The site on actin-depolymerizing factor 2 considered here posed a problem of mixed chemistry. A helix displayed a methionine and an alanine among long, positively charged side chains, and the loop leading into it carried both an acid and a base. A binder had to cover nonpolar surface while compensating nearby charges for the water it displaced.

Target sequence: MANSSSGLAVSDECKVKFRDLKARRSFRFIVFRIDDKDMEIKVDRLGEPNQGYGDFTDSLPADECRYAIYDLDFTTVENCQKSKIFFFSWSPDTARTRSKMLYASSKDRFRRELDGIQCEIQATDPSEMSLDIVKSRTN

The starting design, a minibinder of 64 residues: SIDDSPAGIIARRARMAYRRLSKEFRPFLRRVAARGGMTPDDRVEFERFAAIDDALYALYEANQ

A model of the two together, with the target as the first chain:
């Protein structure tokens, strides 16, 4: 990917909030934004544990890129309650070309800061991250 | 109606051109990703995409 990632920092808040989500299940989801001015990835939005997938998808801007984490709870066919941590790369077609490049080039480095991601979804519109698609990845 | 006004027509055409540009940009972006960085030629092509994006965005914004 583009080598711009050498100048991009990951704020401590991103790592702290992700750890809280993973260890304490404090958040249903976390939305992250690259701040071009500071050249830093920051927390943009936090989802409360009682929120759902619709609240998450509603939190993504229609014309701007984001990264996100969603902690999906589900019940297996054996009636076991489980969860899976999904990483999302949201890159809508209407987002700016420079933003798309910046997010794409920084993705792998950012993911490495977030230990414990179990599945990744890349989406350019809501139909590419439907709940059916997400649930199909739980098996 | 706003959709049939001169500004509405311009904005619609800019949006369609923008979507077409995005379709061309996706495979370029994937190739750069697979290579692990941009060559000097990639940088030239990226700046061409970015310049067209800038122009279409400005045109859309001015006419919506």
């Amino acid at each position: 990917m583009a080598n711009s990632s050498s100048g991009l920092a990951v704020s401590d808040e991103c790592k702290v909030k992700f750890r809280d989500l993973k260890a304490r299940r404090s958040f249903r989801f976390i939305v992250f934004r690259i701040d071009d001015k500071d050249m830093e990835i920051k927390v943009d939005r936090l989802g409360e544990p009682n929120q759902g997938y619709g609240d998450f998808t509603d939190s993504l801007p229609a014309d701007e890129c984001r990264y996100a984490i969603y902690d999906l709870d589900f019940t297996t066919v054996e009636n076991c309650q489980k969860s899976k941590i999904f990483f999302f790369s949201w890159s809508p077609d209407t987002a700016r070309t420079r933003s798309k490049m910046l997010y794409a080039s920084s993705k792998d480095r950012f993911r490495r800061e977030l230990d414990g991601i179990q599945c990744e979804i890349q989406a350019t519109d809501p139909s590419e991250m439907s709940l059916d698609i997400v649930k199909s990845r739980t098996n | 109606s706003i959709d049939d006004s001169p500004a509405g027509i311009i904005a619609r055409r800019a949006r369609m051109a923008y979507r077409r540009l995005s379709k061309e940009f996706r495979p370029f972006l994937r190739r750069v990703a697979a290579r692990g960085g941009m060559t000097p030629d990639d940088r030239v092509e990226f700046e061409r995409f970015a310049a067209i994006d800038d122009a279409l965005y400005a045109l859309y914004e001015a006419n919506q």

All structures, and all judgments of stronger, weaker or unchanged binding, were computed rather than measured.

In the starting model, the binder's first helix ran from target residues D93 and T94 toward A104, while its second faced target R96, T97 and R98. This design was the first running best. Each variant was made from the running best and compared with it.

The predicted verdict on F46Y in the binder was much worse binding. F46, on the second helix, had rested against target T97, R98 and M101, whereas the variant could not be placed reliably. Tyrosine adds a hydroxyl that is costly to bury without a partner, but with no trustworthy structure, the cause of the loss in this background stayed open.

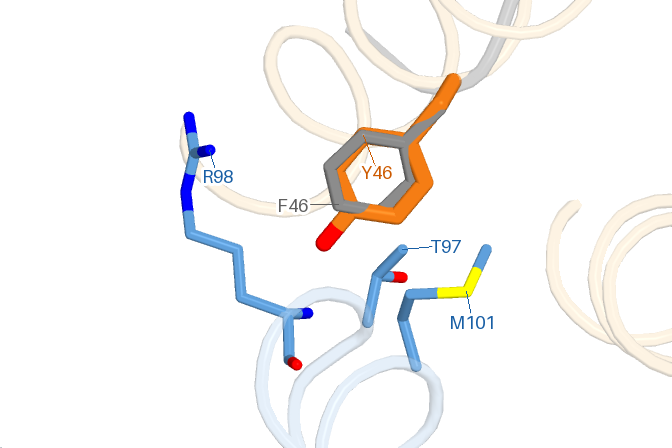
F46Y is laid onto the earlier design's pose, with the old side chain gray, the new one orange, and target T97, R98 and M101 blue. Only one of the repeated predictions is pictured each time, with dashes for its possible hydrogen bonds; only those that persist from model to model count as bonds in the text.

The modelled grip of the F25N variant neither tightened nor loosened appreciably. On the first helix, F25 had lain against target T97, K100 and M101, while the smaller, polar asparagine only grazed T97 and K100. Binder E47 lost its salt bridge to target R98, but binder V32 gained contact with target A104 and S105, and binder A33 with A104. These shifts may have offset one another, and F25 was retained.

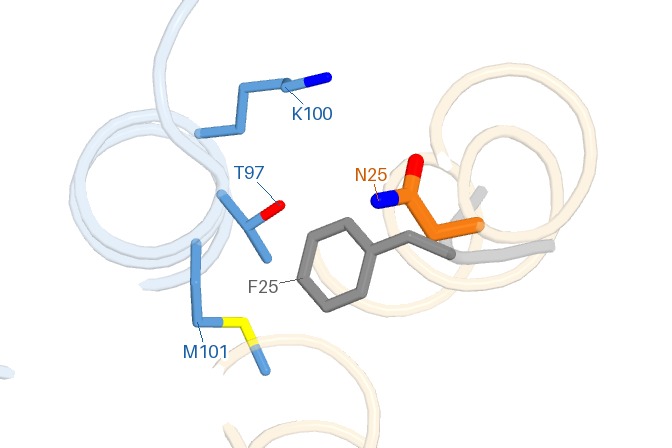
F25N is shown with target T97, K100 and M101.

In the computational screen, G36Y was predicted to weaken binding. G36, in the binder's connecting loop, had made no lasting contact, and the tyrosine reached target D108. That added contact did not explain the loss. Glycine permits backbone angles that other residues resist, so the loop may have needed its flexibility.

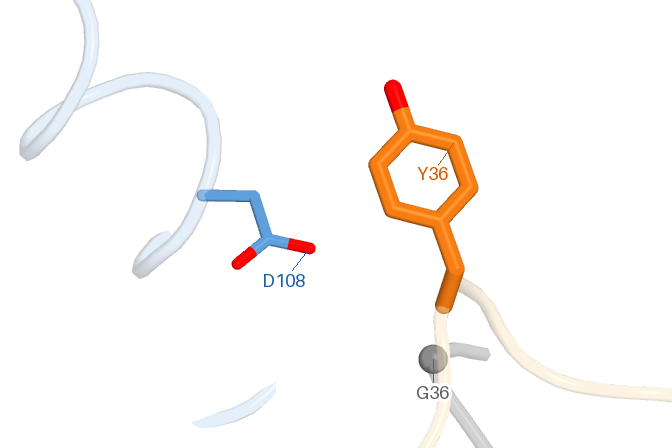
G36Y is shown near target D108, with the old binder laid onto the new pose.

The computed binding call for E47R was a large loss. E47, on the second helix, had formed a salt bridge with target R98, and the variant had no dependable binding arrangement. Reversing the charge probably turned an attraction into a repulsion.

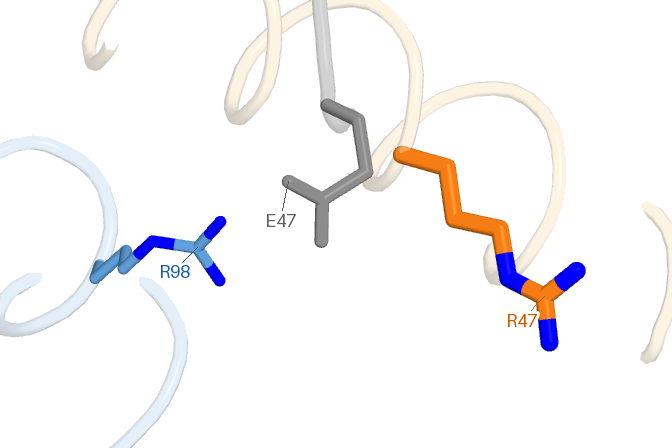
E47R is shown with target R98.

For S22D, the predicted verdict was sharply worsened binding. S22, on the first helix, had sat against target D93 and hydrogen-bonded to its backbone and to target K100. Where the variant would sit was uncertain. Aspartate might have suited the lysine, but it lacks serine's hydroxyl donor and would have brought negative charge beside D93, a plausible source of the penalty.

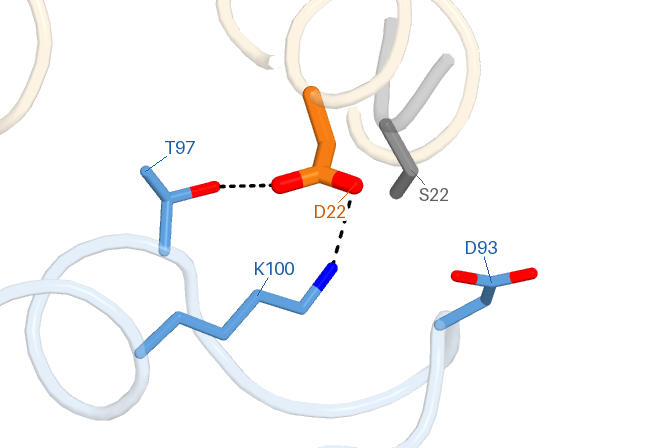
S22D is shown with target D93, T97 and K100.

The grip of the F46Q variant loosened in the prediction. Glutamine kept contact with target M101 but gave up T97 and R98. A flexible polar amide apparently could not replace the broad face of an aromatic ring across this patch.

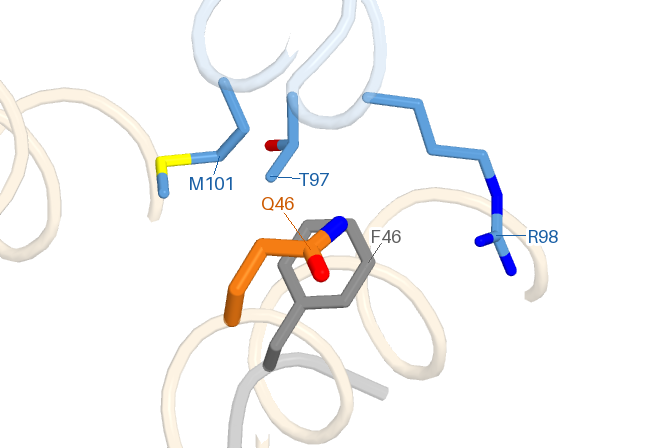
F46Q is shown with target T97, R98 and M101.

Y57E was predicted to weaken binding greatly. Y57, on the second helix, had leaned against target R96, and no convincing complex emerged for the variant. Although glutamate looks like a natural partner for arginine, binder D53 and D54 already paired with R96. The mutation may have sacrificed useful ring packing while crowding more negative charge onto an acidic stretch.

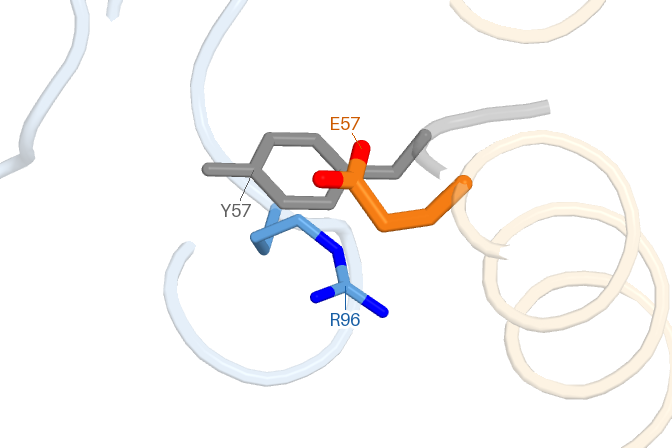
Y57E is shown with target R96.

The binding call for F46D+Y57I was a large predicted loss. Binder F46 had covered target T97, R98 and M101, and binder Y57 had met target R96, but the new contacts could not be assigned with confidence. Removing both rings probably stripped much of the packing from the second helix, although the blame could not be divided between the mutations.

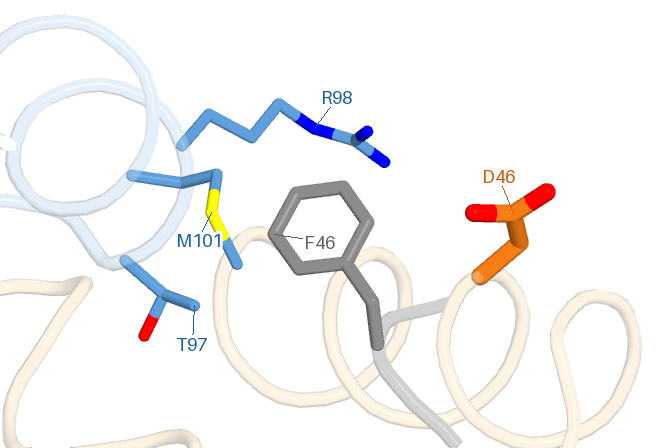
F46D is shown with target T97, R98 and M101, with the variant laid onto the earlier design's pose.

The computed verdict on G37N+E47V was that binding worsened. In the loop, G37 had made no persistent contact, and asparagine merely brushed target A104 and S105. Valine at binder position 47 lost the salt bridge to target R98 and offered no stable contact in return. This agreed with E47R in suggesting a preference for an acid there, though the loop mutation could also have contributed.

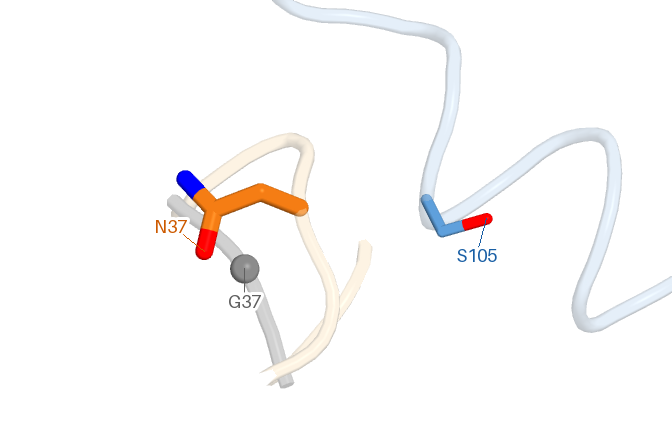
G37N is shown near target S105, with the old binder laid onto the new pose.

The modelled grip of the Y18R variant tightened. Y18, on the first helix, had touched target T94 and hydrogen-bonded to the backbone of target A95. Arginine bonded to the backbones of both. Its long side chain ends in hydrogen-bond donors well suited to exposed loop carbonyls, and this seemed to outweigh its closeness to the like charge of target R96. Y18R was carried forward in the new running best.

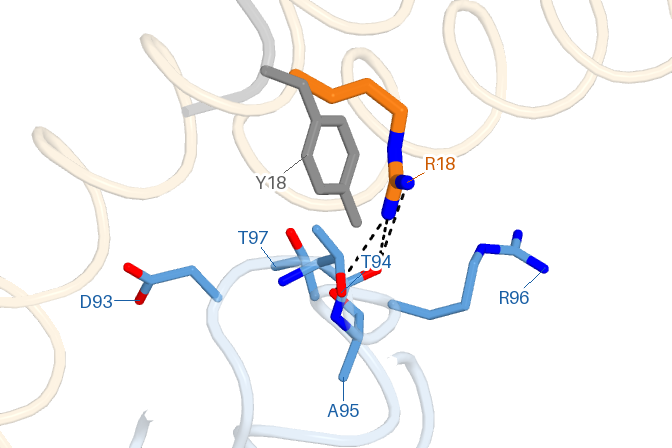
Y18R is shown with target D93, T94, A95, R96 and T97.

In the screen, L29E was predicted to strengthen binding. On the first helix, leucine had contacted target M101 and A104, whereas glutamate hydrogen-bonded to target S91 and lay along K100. Elsewhere, binder R19 met target T94, binder R26 met target T124, and binder R30 bonded to target Q122. Hydrogen bonds from binder S22 to target K100 and from binder D53 to the side chain of target T97 were lost.

Position 29 apparently bordered polar surface, where an acid could accept a hydrogen bond near a lysine, and the wider footprint may also have helped. L29E joined Y18R in the running best.

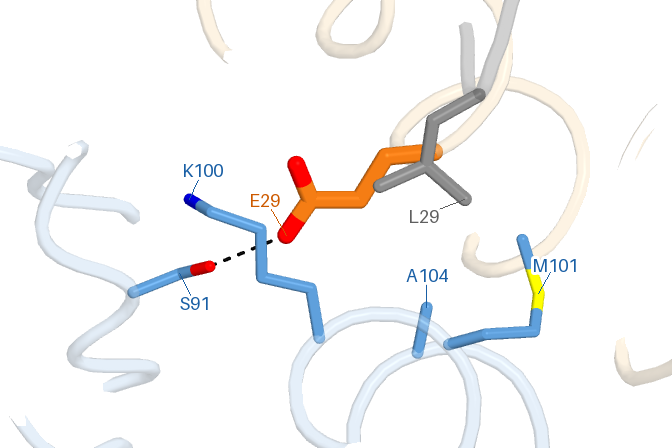
L29E is shown with target S91, K100, M101 and A104.

The computed call for F46V was a loss of binding. Valine reached target M101 but not T97 or R98. Binder F25, F28 and V32 also lost contact with M101, although binder S22 gained hydrogen bonds to target D93 and K100. Together with F46Q, this suggested that position 46 needed size and shape, since nonpolar character alone did not suffice.

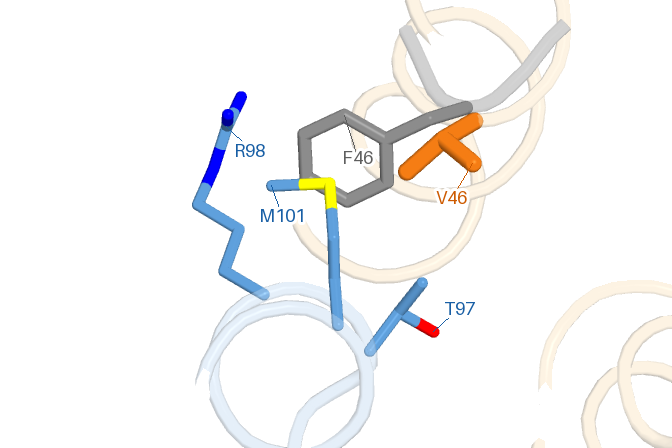
F46V is shown with target T97, R98 and M101.

For R19I+F28L, the predicted verdict was improved binding. Both positions lay on the first helix. Isoleucine kept the contact that R19 had made with target T94 and added D93, while leucine took over the phenylalanine's contact with target M101. Binder S22 exchanged its hydrogen bond to the backbone of target D93 for bonds to the D93 side chain and target K100. A closer fit along the target loop was one possible explanation, but neither mutation was tested alone. Both entered the running best.

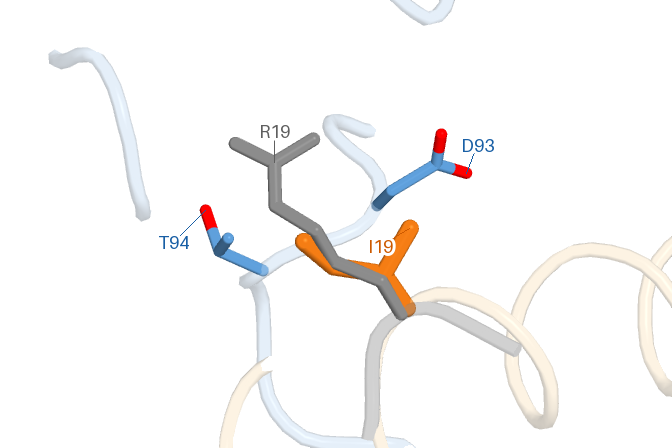
R19I is shown with target D93 and T94.

The predicted grip of the V44K+F46Y variant stayed about the same. Position 44, on the second helix, had no sustained target contact as either valine or lysine. Tyrosine covered target T97, R98 and M101 as phenylalanine had, and binder R43 gained a hydrogen bond to target S4.

F46Y alone had fared very poorly in the starting design, so tolerance of the hydroxyl evidently depended on context. The contacts did not reveal whether V44K or the accumulated mutations made the difference. The running best was unchanged.

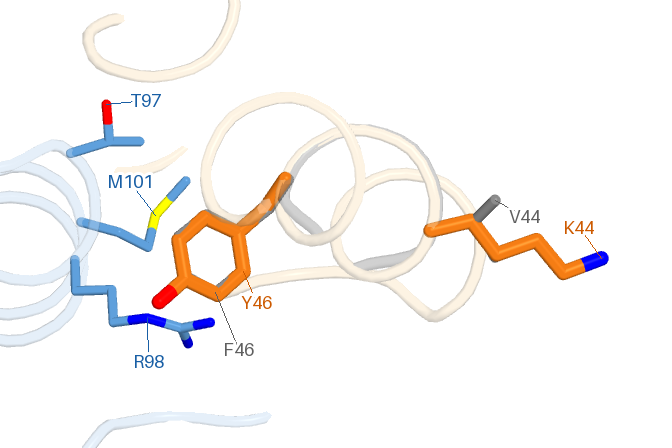
V44K+F46Y is shown with target T97, R98 and M101.

R26M+R30K was predicted to leave binding essentially unchanged. On the first helix, R26 had formed a salt bridge with target D93 and touched T124, while R30 had hydrogen-bonded to target Q122. Their replacements only skimmed those partners. Binder S22 returned to the D93 backbone, losing its bonds to the side chains of target D93 and K100. A new salt bridge from binder E29 to K100, and contact between binder K23 and D93, may have compensated. The pair was not kept.

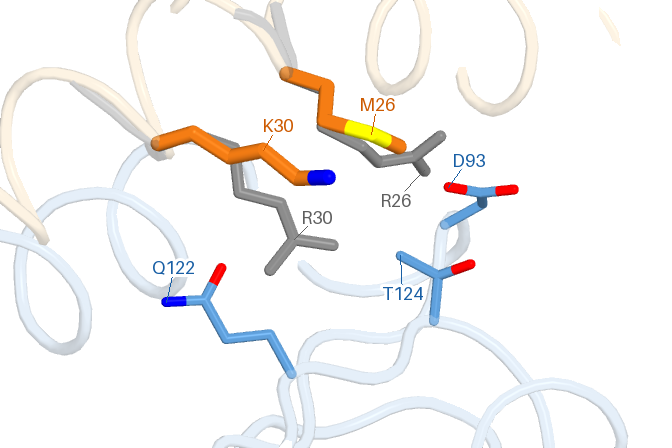
R26M+R30K is shown with target D93, Q122 and T124.

The computed binding call for G37L+M38L was no clear change. In the binder loop, G37 had scarcely reached target S105, whereas L37 lay against target N3. L38 preserved methionine's contact with target M101 and added a hydrogen bond between its own backbone and that of target S4. Binder P40 also met target A2, and binder R43 bonded to S4. Chain ends are often mobile, which may be why engaging this one brought no evident benefit. Neither mutation was adopted.

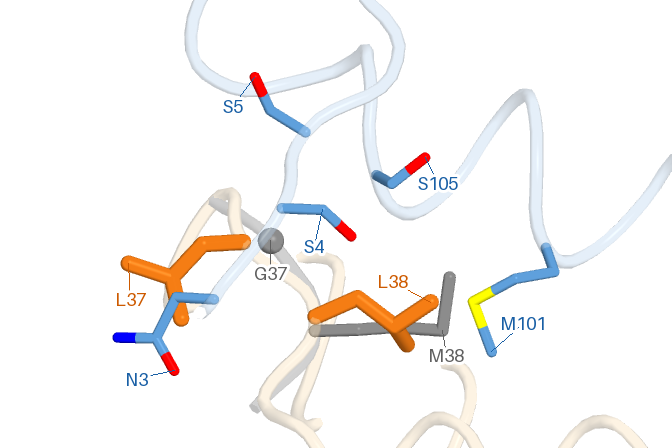
G37L+M38L is shown with target N3, S4, S5, M101 and S105.

The predicted verdict on M38Y was that binding held steady. Tyrosine maintained this loop position's contact with target M101, extended to S105 and formed a backbone hydrogen bond with target N3. Binder K23 gained contact with target D93, while binder L28 lost contact with M101. Position 38 thus seemed to accept several bulky side chains, and the running best stayed as it was.

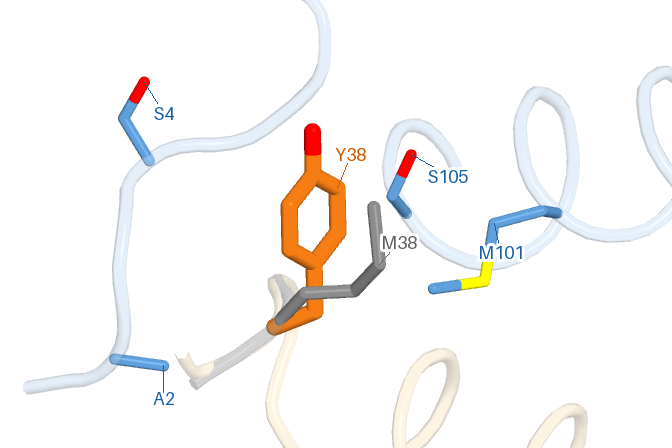
M38Y is shown with target A2, S4, M101 and S105.

The best design overall carried Y18R+R19I+F28L+L29E. It ranked far above the start in predicted binding, and its interface was modelled with confidence.

Final sequence: SIDDSPAGIIARRARMARIRLSKEFRPLERRVAARGGMTPDDRVEFERFAAIDDALYALYEANQ

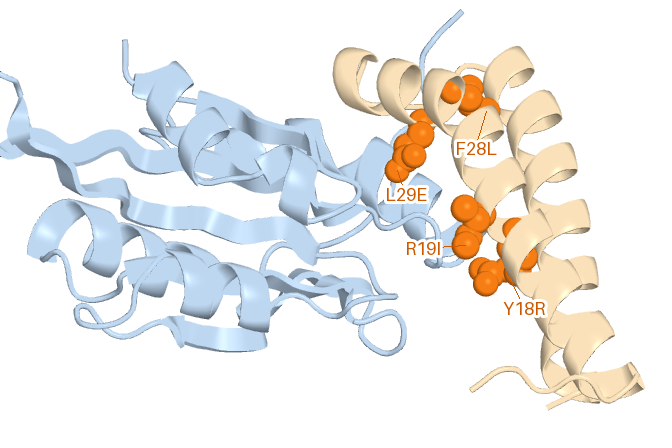
The final complex is shown with the target pale blue, the binder pale orange, and the side chains that differ from the start as orange spheres.

Taken together, the predictions favored a nonpolar center around target M101 with closely matched polar edges. On the binder's second helix, they favored aromatic rings at position 46, against target T97, R98 and M101, and at position 57, against target R96. Phenylalanine was the safest choice at 46. An acid at binder position 47 suited target R98, and binder D53 and D54 supplied further salt bridges to the target's arginine patch, although neither was varied.

On the first helix, the predictions favored arginine at 18 for the backbone of the target loop, a small hydroxyl at 22 between target D93 and K100, and glutamate at 29 near target S91. Isoleucine at 19 and leucine at 28 were favored as a pair. Binder positions 25, 26, 30 and 38 tolerated the replacements tried, and extra contacts with the target's amino terminus gave no clear advantage. The binder changes that the predictions argued against were a small or nonaromatic polar residue at 46, a positive charge at 47, an acid at 22 or 57, and tyrosine in place of the loop glycine at 36.